Researcher: The target is a MATH domain-containing protein from Brassicaceae.

Target sequence: MNKSSLLQTSILYSQVGSVTRLFTKHPDIAVNVRPKNQLAKTTYMNLLLGLIKTLDKPLISITDTELSNAHSELIELTDVAGFKLDWLKTKLDEMSLERKKANADGSRVRELEDQIQNLKAELDEEKVKSASYAAKVLSLEKTV

Starting minibinder: MSLEEKKRIAKRADKRIIEALFEYVENPENRREALERLIEAAKELAEYGEYIDPELDEELEELLEELEEELEELE

Co-folded model of the target and the binder:
Amino acid sequence: MNKSSLLQTSILYSQVGSVTRLFTKHPDIAVNVRPKNQLAKTTYMNLLLGLIKTLDKPLISITDTELSNAHSELIELTDVAGFKLDWLKTKLDEMSLERKKANADGSRVRELEDQIQNLKAELDEEKVKSASYAAKVLSLEKTV
Amino acid sequence: MSLEEKKRIAKRADKRIIEALFEYVENPENRREALERLIEAAKELAEYGEYIDPELDEELEELLEELEEELEELE
Repeated sequence: MNKSSLLQTSILYSQVGSVTRLFTKHPDIAVNVRPKNQLAKTTYMNLLLGLIKTLDKPLISITDTELSNAHSELIELTDVAGFKLDWLKTKLDEMSLERKKANADGSRVRELEDQIQNLKAELDEEKVKSASYAAKVLSLEKTV
Repeated sequence: MSLEEKKRIAKRADKRIIEALFEYVENPENRREALERLIEAAKELAEYGEYIDPELDEELEELLEELEEELEELE
């Protein structure tokens, strides 16, 4: 069985300064973390740092799957592990609302594109009817 | 020392930083010791993380100066 031994630890490189200052200046974020095992604490910290890194990305760069995973991860960090992350929840909620607005705009574009195709099909049908009528008129004129 | 071994040491330093941060948070009475461990781990990351991300070296140097100042003020 293969295990990934390259999990999560590399994420800290890009965030070490900001996370260190965050915890030393605002220890209340982590003071009530429930797991006492140091390995569990490290695992949850890596989860937190990964979440912060994901939510620092431009929204256009974040997939729907990443946003869905971010909601689940935030719930685990706050409700299970005991981190106090109100500021991160606010950020995630705002990003999710913006994504919902963007998806609604995309659905409207597709709806309008469908309407255009239907109108094009109707126009083509009328062109065929017009040509058929013209041919019928010519045919009738040949009776003489 | 191989690049793979240097990366392994840097990843271990990340883990030690996390452990020191929780010590700092959970045990206010031991903050001097937690800061010392944090500084040691950050120095290790600065030494070996440089081979992975050069921008990290500048960031860690500033962080280390801040932590050393805080440590000296704990008496």

Modeller: All structures and effects on binding here are a prediction model's presumably reasonable guesses, not measurements.

Researcher: The first trial is E59D+L67Y, in binder helix 3. Glu59 grazes the target, and Leu67 rests on target Thr20. Would this be a step backward?

Modeller: Yes, predicted binding worsens greatly. Asp59 has no stable contact, Tyr67 reaches target Val16 and Thr20, and the binder shifts. The larger ring may fit poorly, though either swap could be responsible. The starting design remains our reference, the best so far.

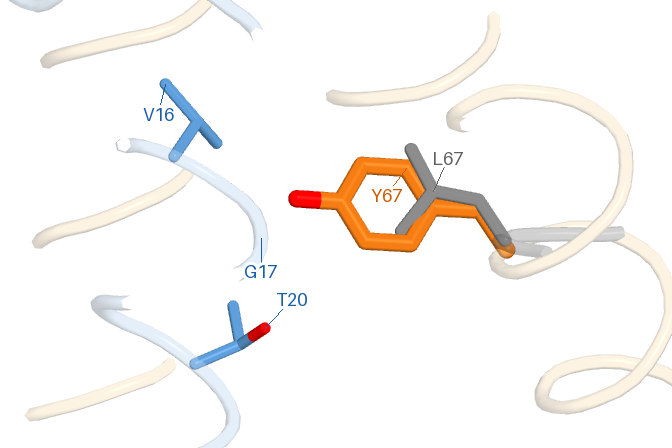
L67Y near target Val16, Gly17 and Thr20, with the old side chain overlaid in gray, the new one orange and target residues blue. The close-ups each come from a single predicted structure, whose polar contacts are dashed; only those that persist from model to model count as bonds in the text.

Researcher: E66Q+L67I alters that leucine and binder Glu66, which forms a salt bridge with target Arg21. Is it tighter or looser than the reference?

Modeller: Much looser, by prediction. No reliable pose emerges, so the contacts are unknown. Neutral glutamine cannot keep the salt bridge, which may contribute.

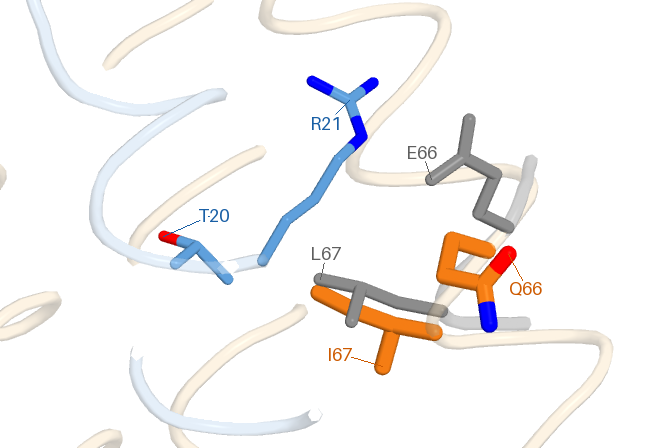
E66Q+L67I laid onto the earlier pose, beside target Thr20 and Arg21.

Researcher: Suppose V25I+E66L replaces that glutamate and helix 1's Val25, which touches target Phe23, Pro27, Ala30 and Val31. Is the binder poorer?

Modeller: Yes, it is predicted to be far poorer. In a shifted pose, Ile25 meets target Val19, Phe23 and Ala30, while Leu66 lies against Arg21 without pairing charges. Both crowding and the lost bridge are plausible causes.

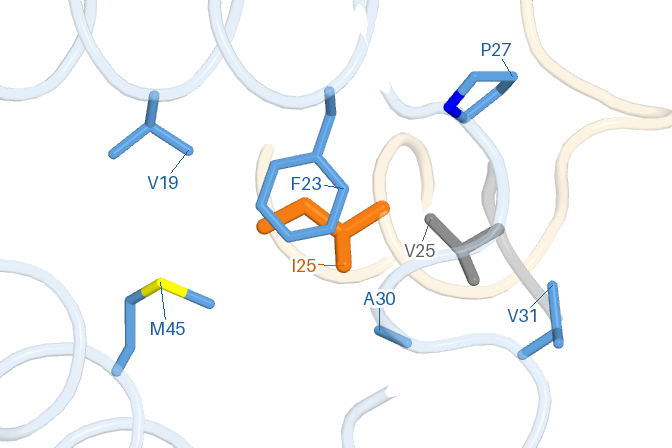
V25I among target Val19, Phe23, Pro27, Ala30 and Val31.

Researcher: Binder Glu26 pairs with target Lys41, and Leu56, in a binder loop, touches target Tyr13. Would E26D+L56F be a step backward?

Modeller: No, the prediction is more like standing still. The shorter Asp26 loses the bridge, while Phe56 keeps the tyrosine contact and binder Asp53 joins it. Gains and losses may cancel. Neither swap is kept.

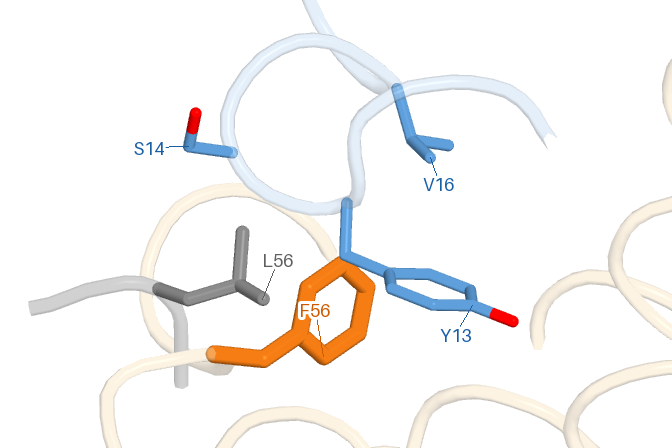
L56F beside target Tyr13, Ser14 and Val16.

Researcher: V25S+L63V changes Val25 again, plus helix 3's Leu63, which lies on target Gly17, Thr20 and Arg21. Tighter or looser?

Modeller: Tighter in the prediction, and this becomes the reference. Ser25 still touches target Phe23 and Ala30, and hydrogen-bonds to the target backbone at Pro27, Ile29, Ala30 and Val31. Val63 keeps the leucine's partners. A small hydroxyl probably suits this loop by satisfying backbone groups that valine cannot, although the two swaps are not separated.

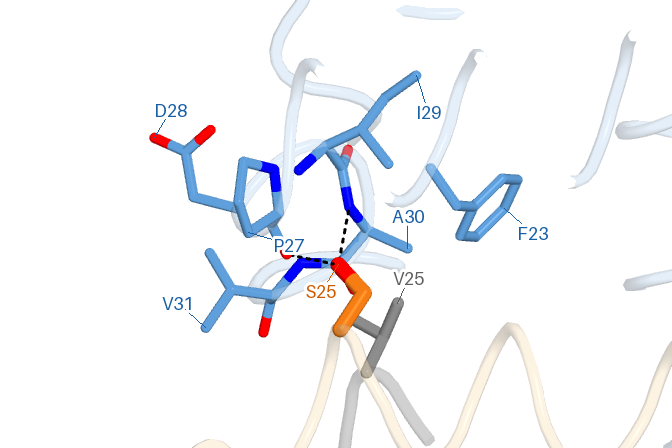
V25S beside target Phe23 and the loop from Pro27 to Val31.

Researcher: Suppose the binder loop carries E55K+D57Y. Glu55 has no lasting contact, and Asp57 only brushes the target around Ser14. Is the binder poorer?

Modeller: No, it is expected to be about as good as before. Neither new side chain settles on the target, which may explain the tolerance. The reference stays.

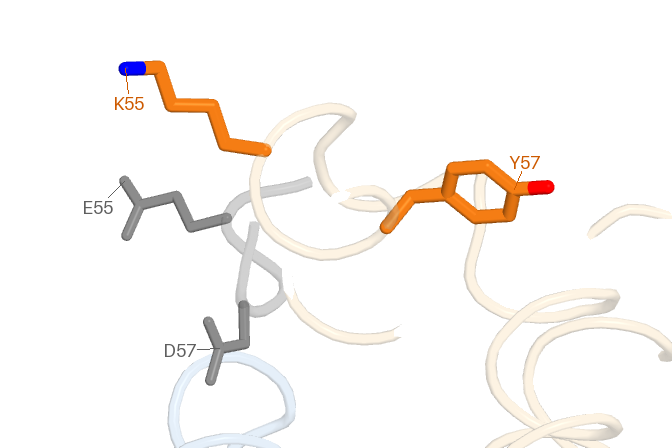
E55K+D57Y with the old binder overlaid and no target residue close enough to draw.

Researcher: Helix 1's Asp14 touches target Tyr13, and binder Val63 meets target Gly17, Thr20 and Arg21. Would D14A+V63I set the binder back?

Modeller: No, modelled binding stays about level. Ala14 still touches the tyrosine, and Ile63 keeps the glycine and threonine, so enough packing seems to survive. Neither swap is carried forward.

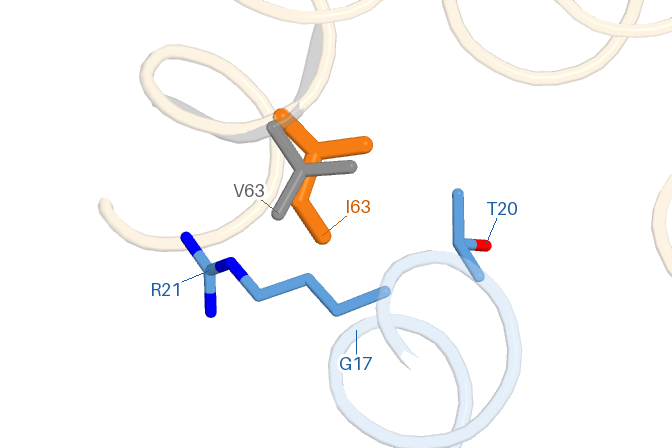
V63I near target Gly17, Thr20 and Arg21.

Researcher: In helix 1, Ile18 touches target Thr42 and Met45, while Phe22 sits among target Ala30, Val33, Lys41, Met45 and Phe83. Is I18V+F22A tighter or looser?

Modeller: Far looser, as computed. Val18 now meets target Leu7 and Gln8, Ala22 meets target Ser4, and binder Ser25 loses hydrogen bonds. Shrinking both side chains probably leaves too little to fill their hydrophobic patch.

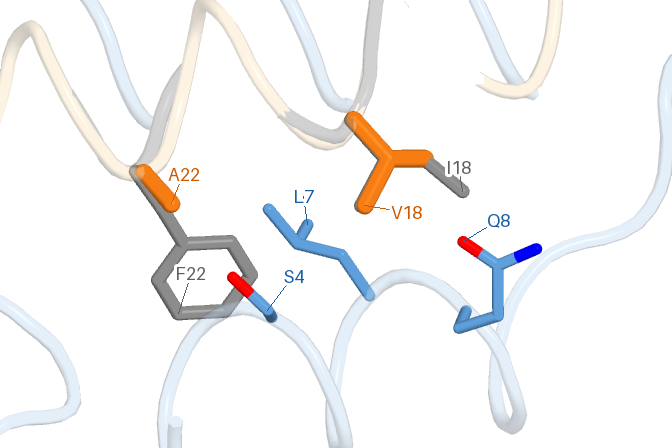
I18V+F22A near target Ser4, Leu7 and Gln8, with the old binder overlaid.

Researcher: Suppose R31L+D57N is present. Helix 2's Arg31 skims target Pro27, and binder Asp57 has only glancing contacts. Does binding suffer?

Modeller: Yes, severely in the prediction. Leu31 lands on target Thr24, Asn57 holds nothing, and the pose moves. Since tyrosine is tolerated at 57, the leucine may be favoring a different placement, but that is unproven.

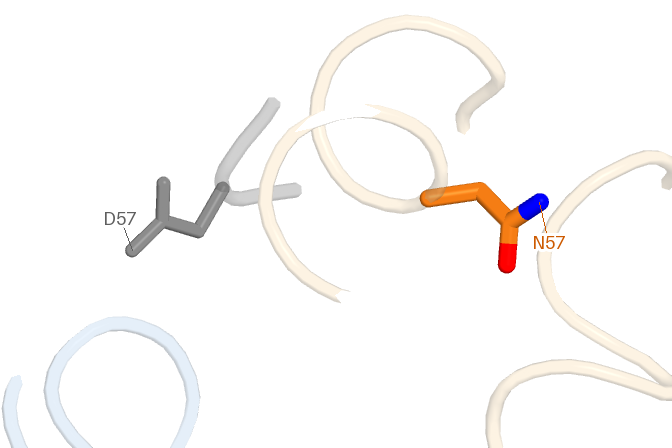
D57N with the old binder overlaid and no target residue within drawing range.

Researcher: S25I+V63L replaces the binder serine bonded to the target loop and the valine on target Gly17, Thr20 and Arg21. Tighter or looser?

Modeller: Predicted binding is much looser. Ile25 touches the loop without those hydrogen bonds, and Leu63 loses the arginine. This fits a preference for a hydroxyl at 25, although position 63 again changes alongside it.

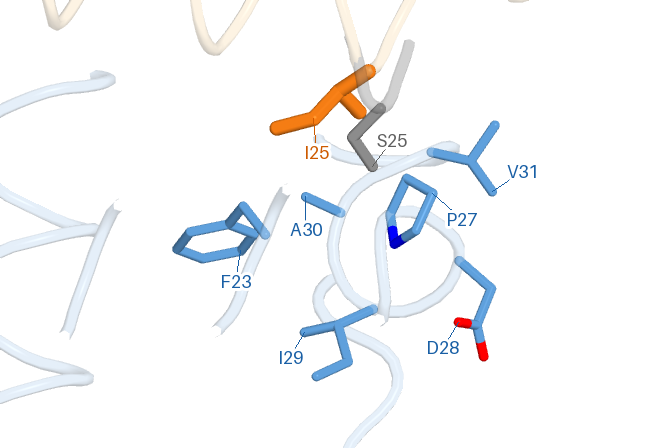
S25I beside target Phe23 and the loop from Pro27 to Val31.

Researcher: Suppose D14N+S25R replaces that serine and binder Asp14, which rests on target Tyr13. Is the binder poorer?

Modeller: Yes, far poorer by prediction, with no dependable placement. Arginine is probably too long for the serine's niche, whereas position 14 has already tolerated alanine.

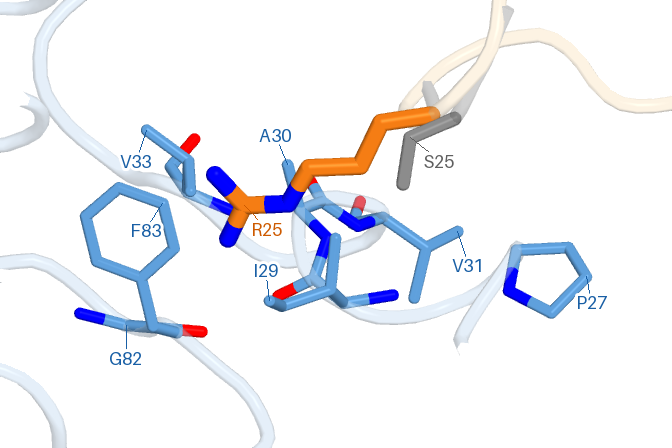
S25R laid onto the earlier pose, near target Pro27, Ala30, Val33 and Phe83.

Researcher: In helix 2, Leu45 touches target Val16 and Ile52 touches target Tyr13. Would L45I+I52V be a step backward?

Modeller: No, a predicted step forward, and both swaps enter the reference. Ile45 and Val52 both meet Tyr13. Binder Ala10's backbone hydrogen-bonds to that tyrosine, binder Asp57 bonds to target Ser18's backbone, and binder Leu60 reaches target Val16. The reshaped hydrophobic pair may let its neighbors settle closer.

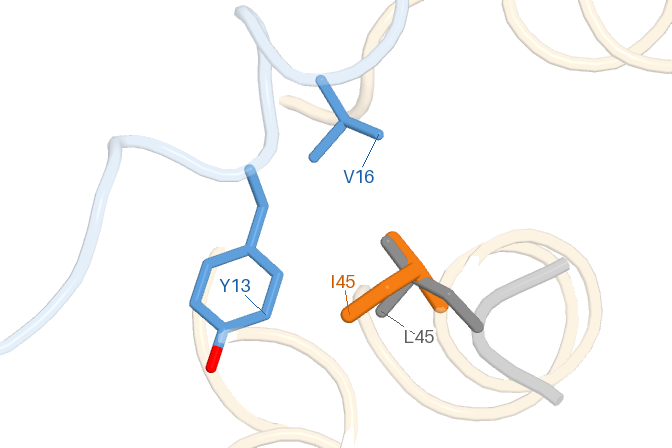
L45I beside target Tyr13 and Val16.

Researcher: Binder Asp57 now touches target Ser14 and bonds to the backbone of Gly17 and Ser18. Helix 1's Glu19 meets target Gln38. Is E19N+D57L tighter or looser?

Modeller: Much looser, as modelled. Asn19 only grazes the glutamine, and Leu57 disengages. Leucine's side chain cannot hydrogen-bond, which probably matters now that the aspartate has partners.

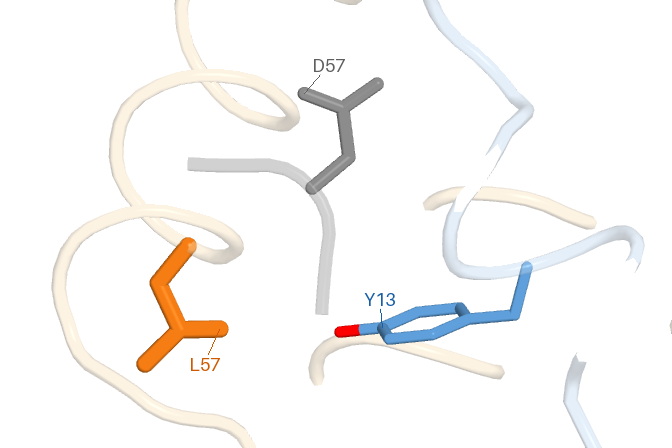
D57L with target Tyr13 and the old binder overlaid.

Researcher: Suppose F22Q+L67Y replaces binder Phe22, in the patch around target Met45, and binder Leu67, on target Thr20. Is the binder poorer?

Modeller: Yes, it is expected to be much poorer, and its pose is uncertain. Polar glutamine is probably a weak substitute for the ring, though Tyr67 also features in an earlier loss.

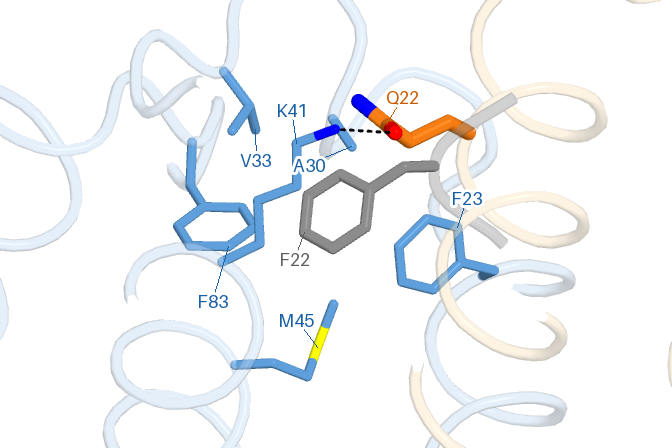
F22Q with target Phe23, Val33, Lys41, Met45 and Phe83.

Researcher: L21M+D57E changes helix 1's Leu21, against target Val19 and Phe23, and the binder's hydrogen-bonding Asp57. A step backward?

Modeller: Yes, computed binding worsens sharply. Met21 keeps both partners, but Glu57 loses its hold and the binder shifts. The charge is unchanged, so side-chain length may matter at 57. Methionine could also contribute.

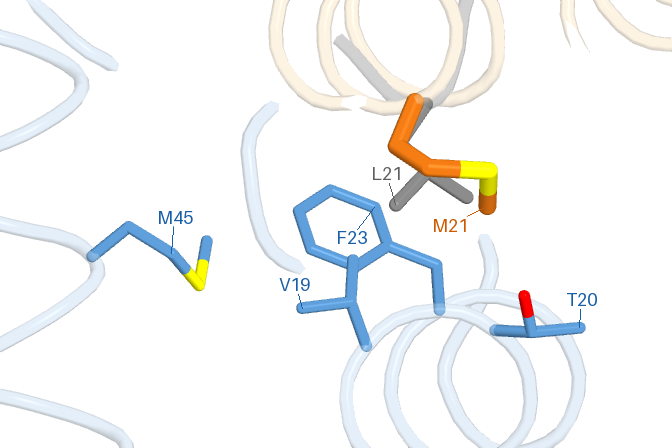
L21M among target Val19, Thr20, Phe23 and Met45.

Researcher: F22E+E66Y takes the binder's ring out of the hydrophobic patch and its Glu66 away from target Arg21. Tighter or looser?

Modeller: Far looser in the prediction. The pose changes, Glu22 forms a salt bridge with target Lys41, and Tyr66 finds no stable partner. The new charge pair apparently cannot repay the lost packing and the old bridge.

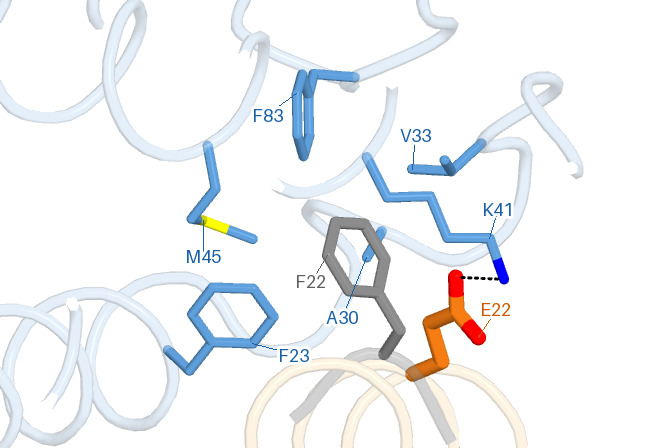
F22E with target Phe23, Val33, Lys41, Met45 and Phe83.

Researcher: Suppose S25K+E66A replaces the binder's loop-binding serine and that same bridging glutamate. Is the binder poorer?

Modeller: Yes, predicted to be far poorer, with no trustworthy pose to inspect. Lysine may crowd the target loop, and alanine cannot pair with arginine.

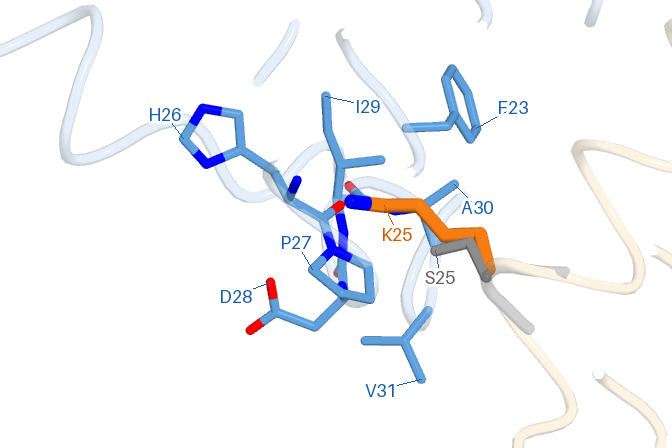
S25K laid onto the earlier pose, near target Phe23, Pro27, Ala30 and Val31.

Researcher: Helix 1's Ile17 rests on target Val16, while binder Leu56 now only brushes target Tyr13 and Ser14. Would I17V+L56K be a step backward?

Modeller: No, a computed step forward, making this the reference. Val17 keeps its partner and Lys56 grazes Ser14. Binder Leu21, Ile45 and Glu55 gain contacts with target Thr20, Val16 and Ser14 respectively, though some hydrogen bonds go. The smaller valine may allow closer packing, and lysine may suit a largely exposed spot.

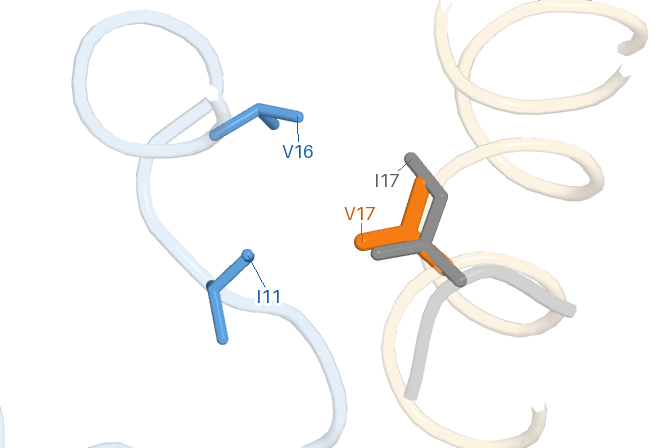
I17V beside target Ile11 and Val16.

Researcher: Helix 1's Lys11 skims target Tyr13, and helix 3's Leu60 lies on target Val16. Is K11Q+L60K tighter or looser?

Modeller: Much looser, by prediction. Neither new residue holds the target, and binder Val17 also loses Val16. A charge at 60 probably disrupts the hydrophobic cluster around that target valine.

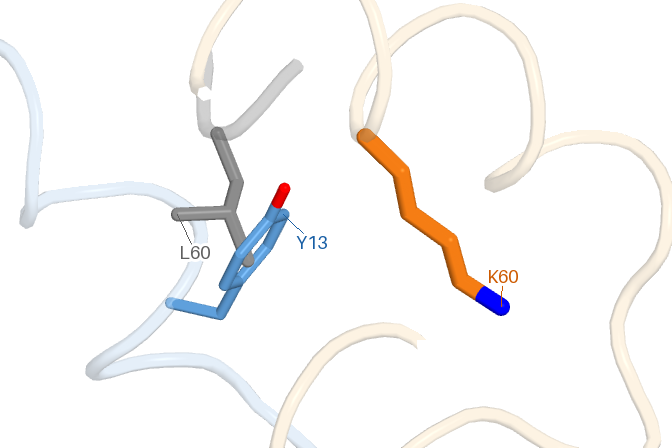
L60K with target Tyr13 and the old binder overlaid.

Researcher: Which design comes out best overall?

Modeller: The one carrying I17V+V25S+L45I+I52V+L56K+L63V. It has a confidently modelled interface and is predicted to bind far better than the start.

Final sequence: MSLEEKKRIAKRADKRVIEALFEYSENPENRREALERLIEAAKEIAEYGEYVDPEKDEELEEVLEELEEELEELE

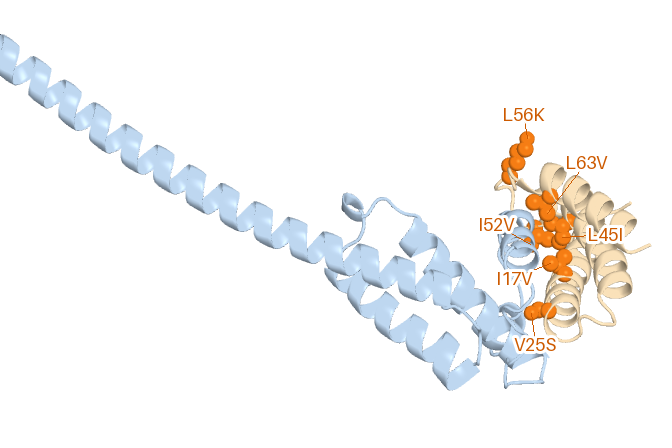
The final complex, with the target pale blue, the binder pale orange and side chains that differ from the start as orange spheres.

Researcher: What does this target want from a binder?

Modeller: The predictions favor a hydrophobic face on binder helix 1: Ile18, Leu21 against target Phe23, and an aromatic Phe22 among target Val33, Met45 and Phe83. Beside it, they favor a small hydroxyl, Ser25, bonding to the target loop's backbone.

Around target Tyr13 and Val16, they favor aliphatic side chains at binder positions 17, 45, 52 and 60, with a short Asp57 reaching the target backbone. On helix 3, Val63 and Leu67 cover target Thr20, while Glu59, Glu62 and Glu66 pair with target Arg21.

They disfavor bulk at binder position 25, a small or polar residue at 22, lysine at 60, tyrosine at 67, losing the acid at 66, and replacing Asp57 once it is engaged. Because the swaps come in pairs, each single-position preference remains an inference.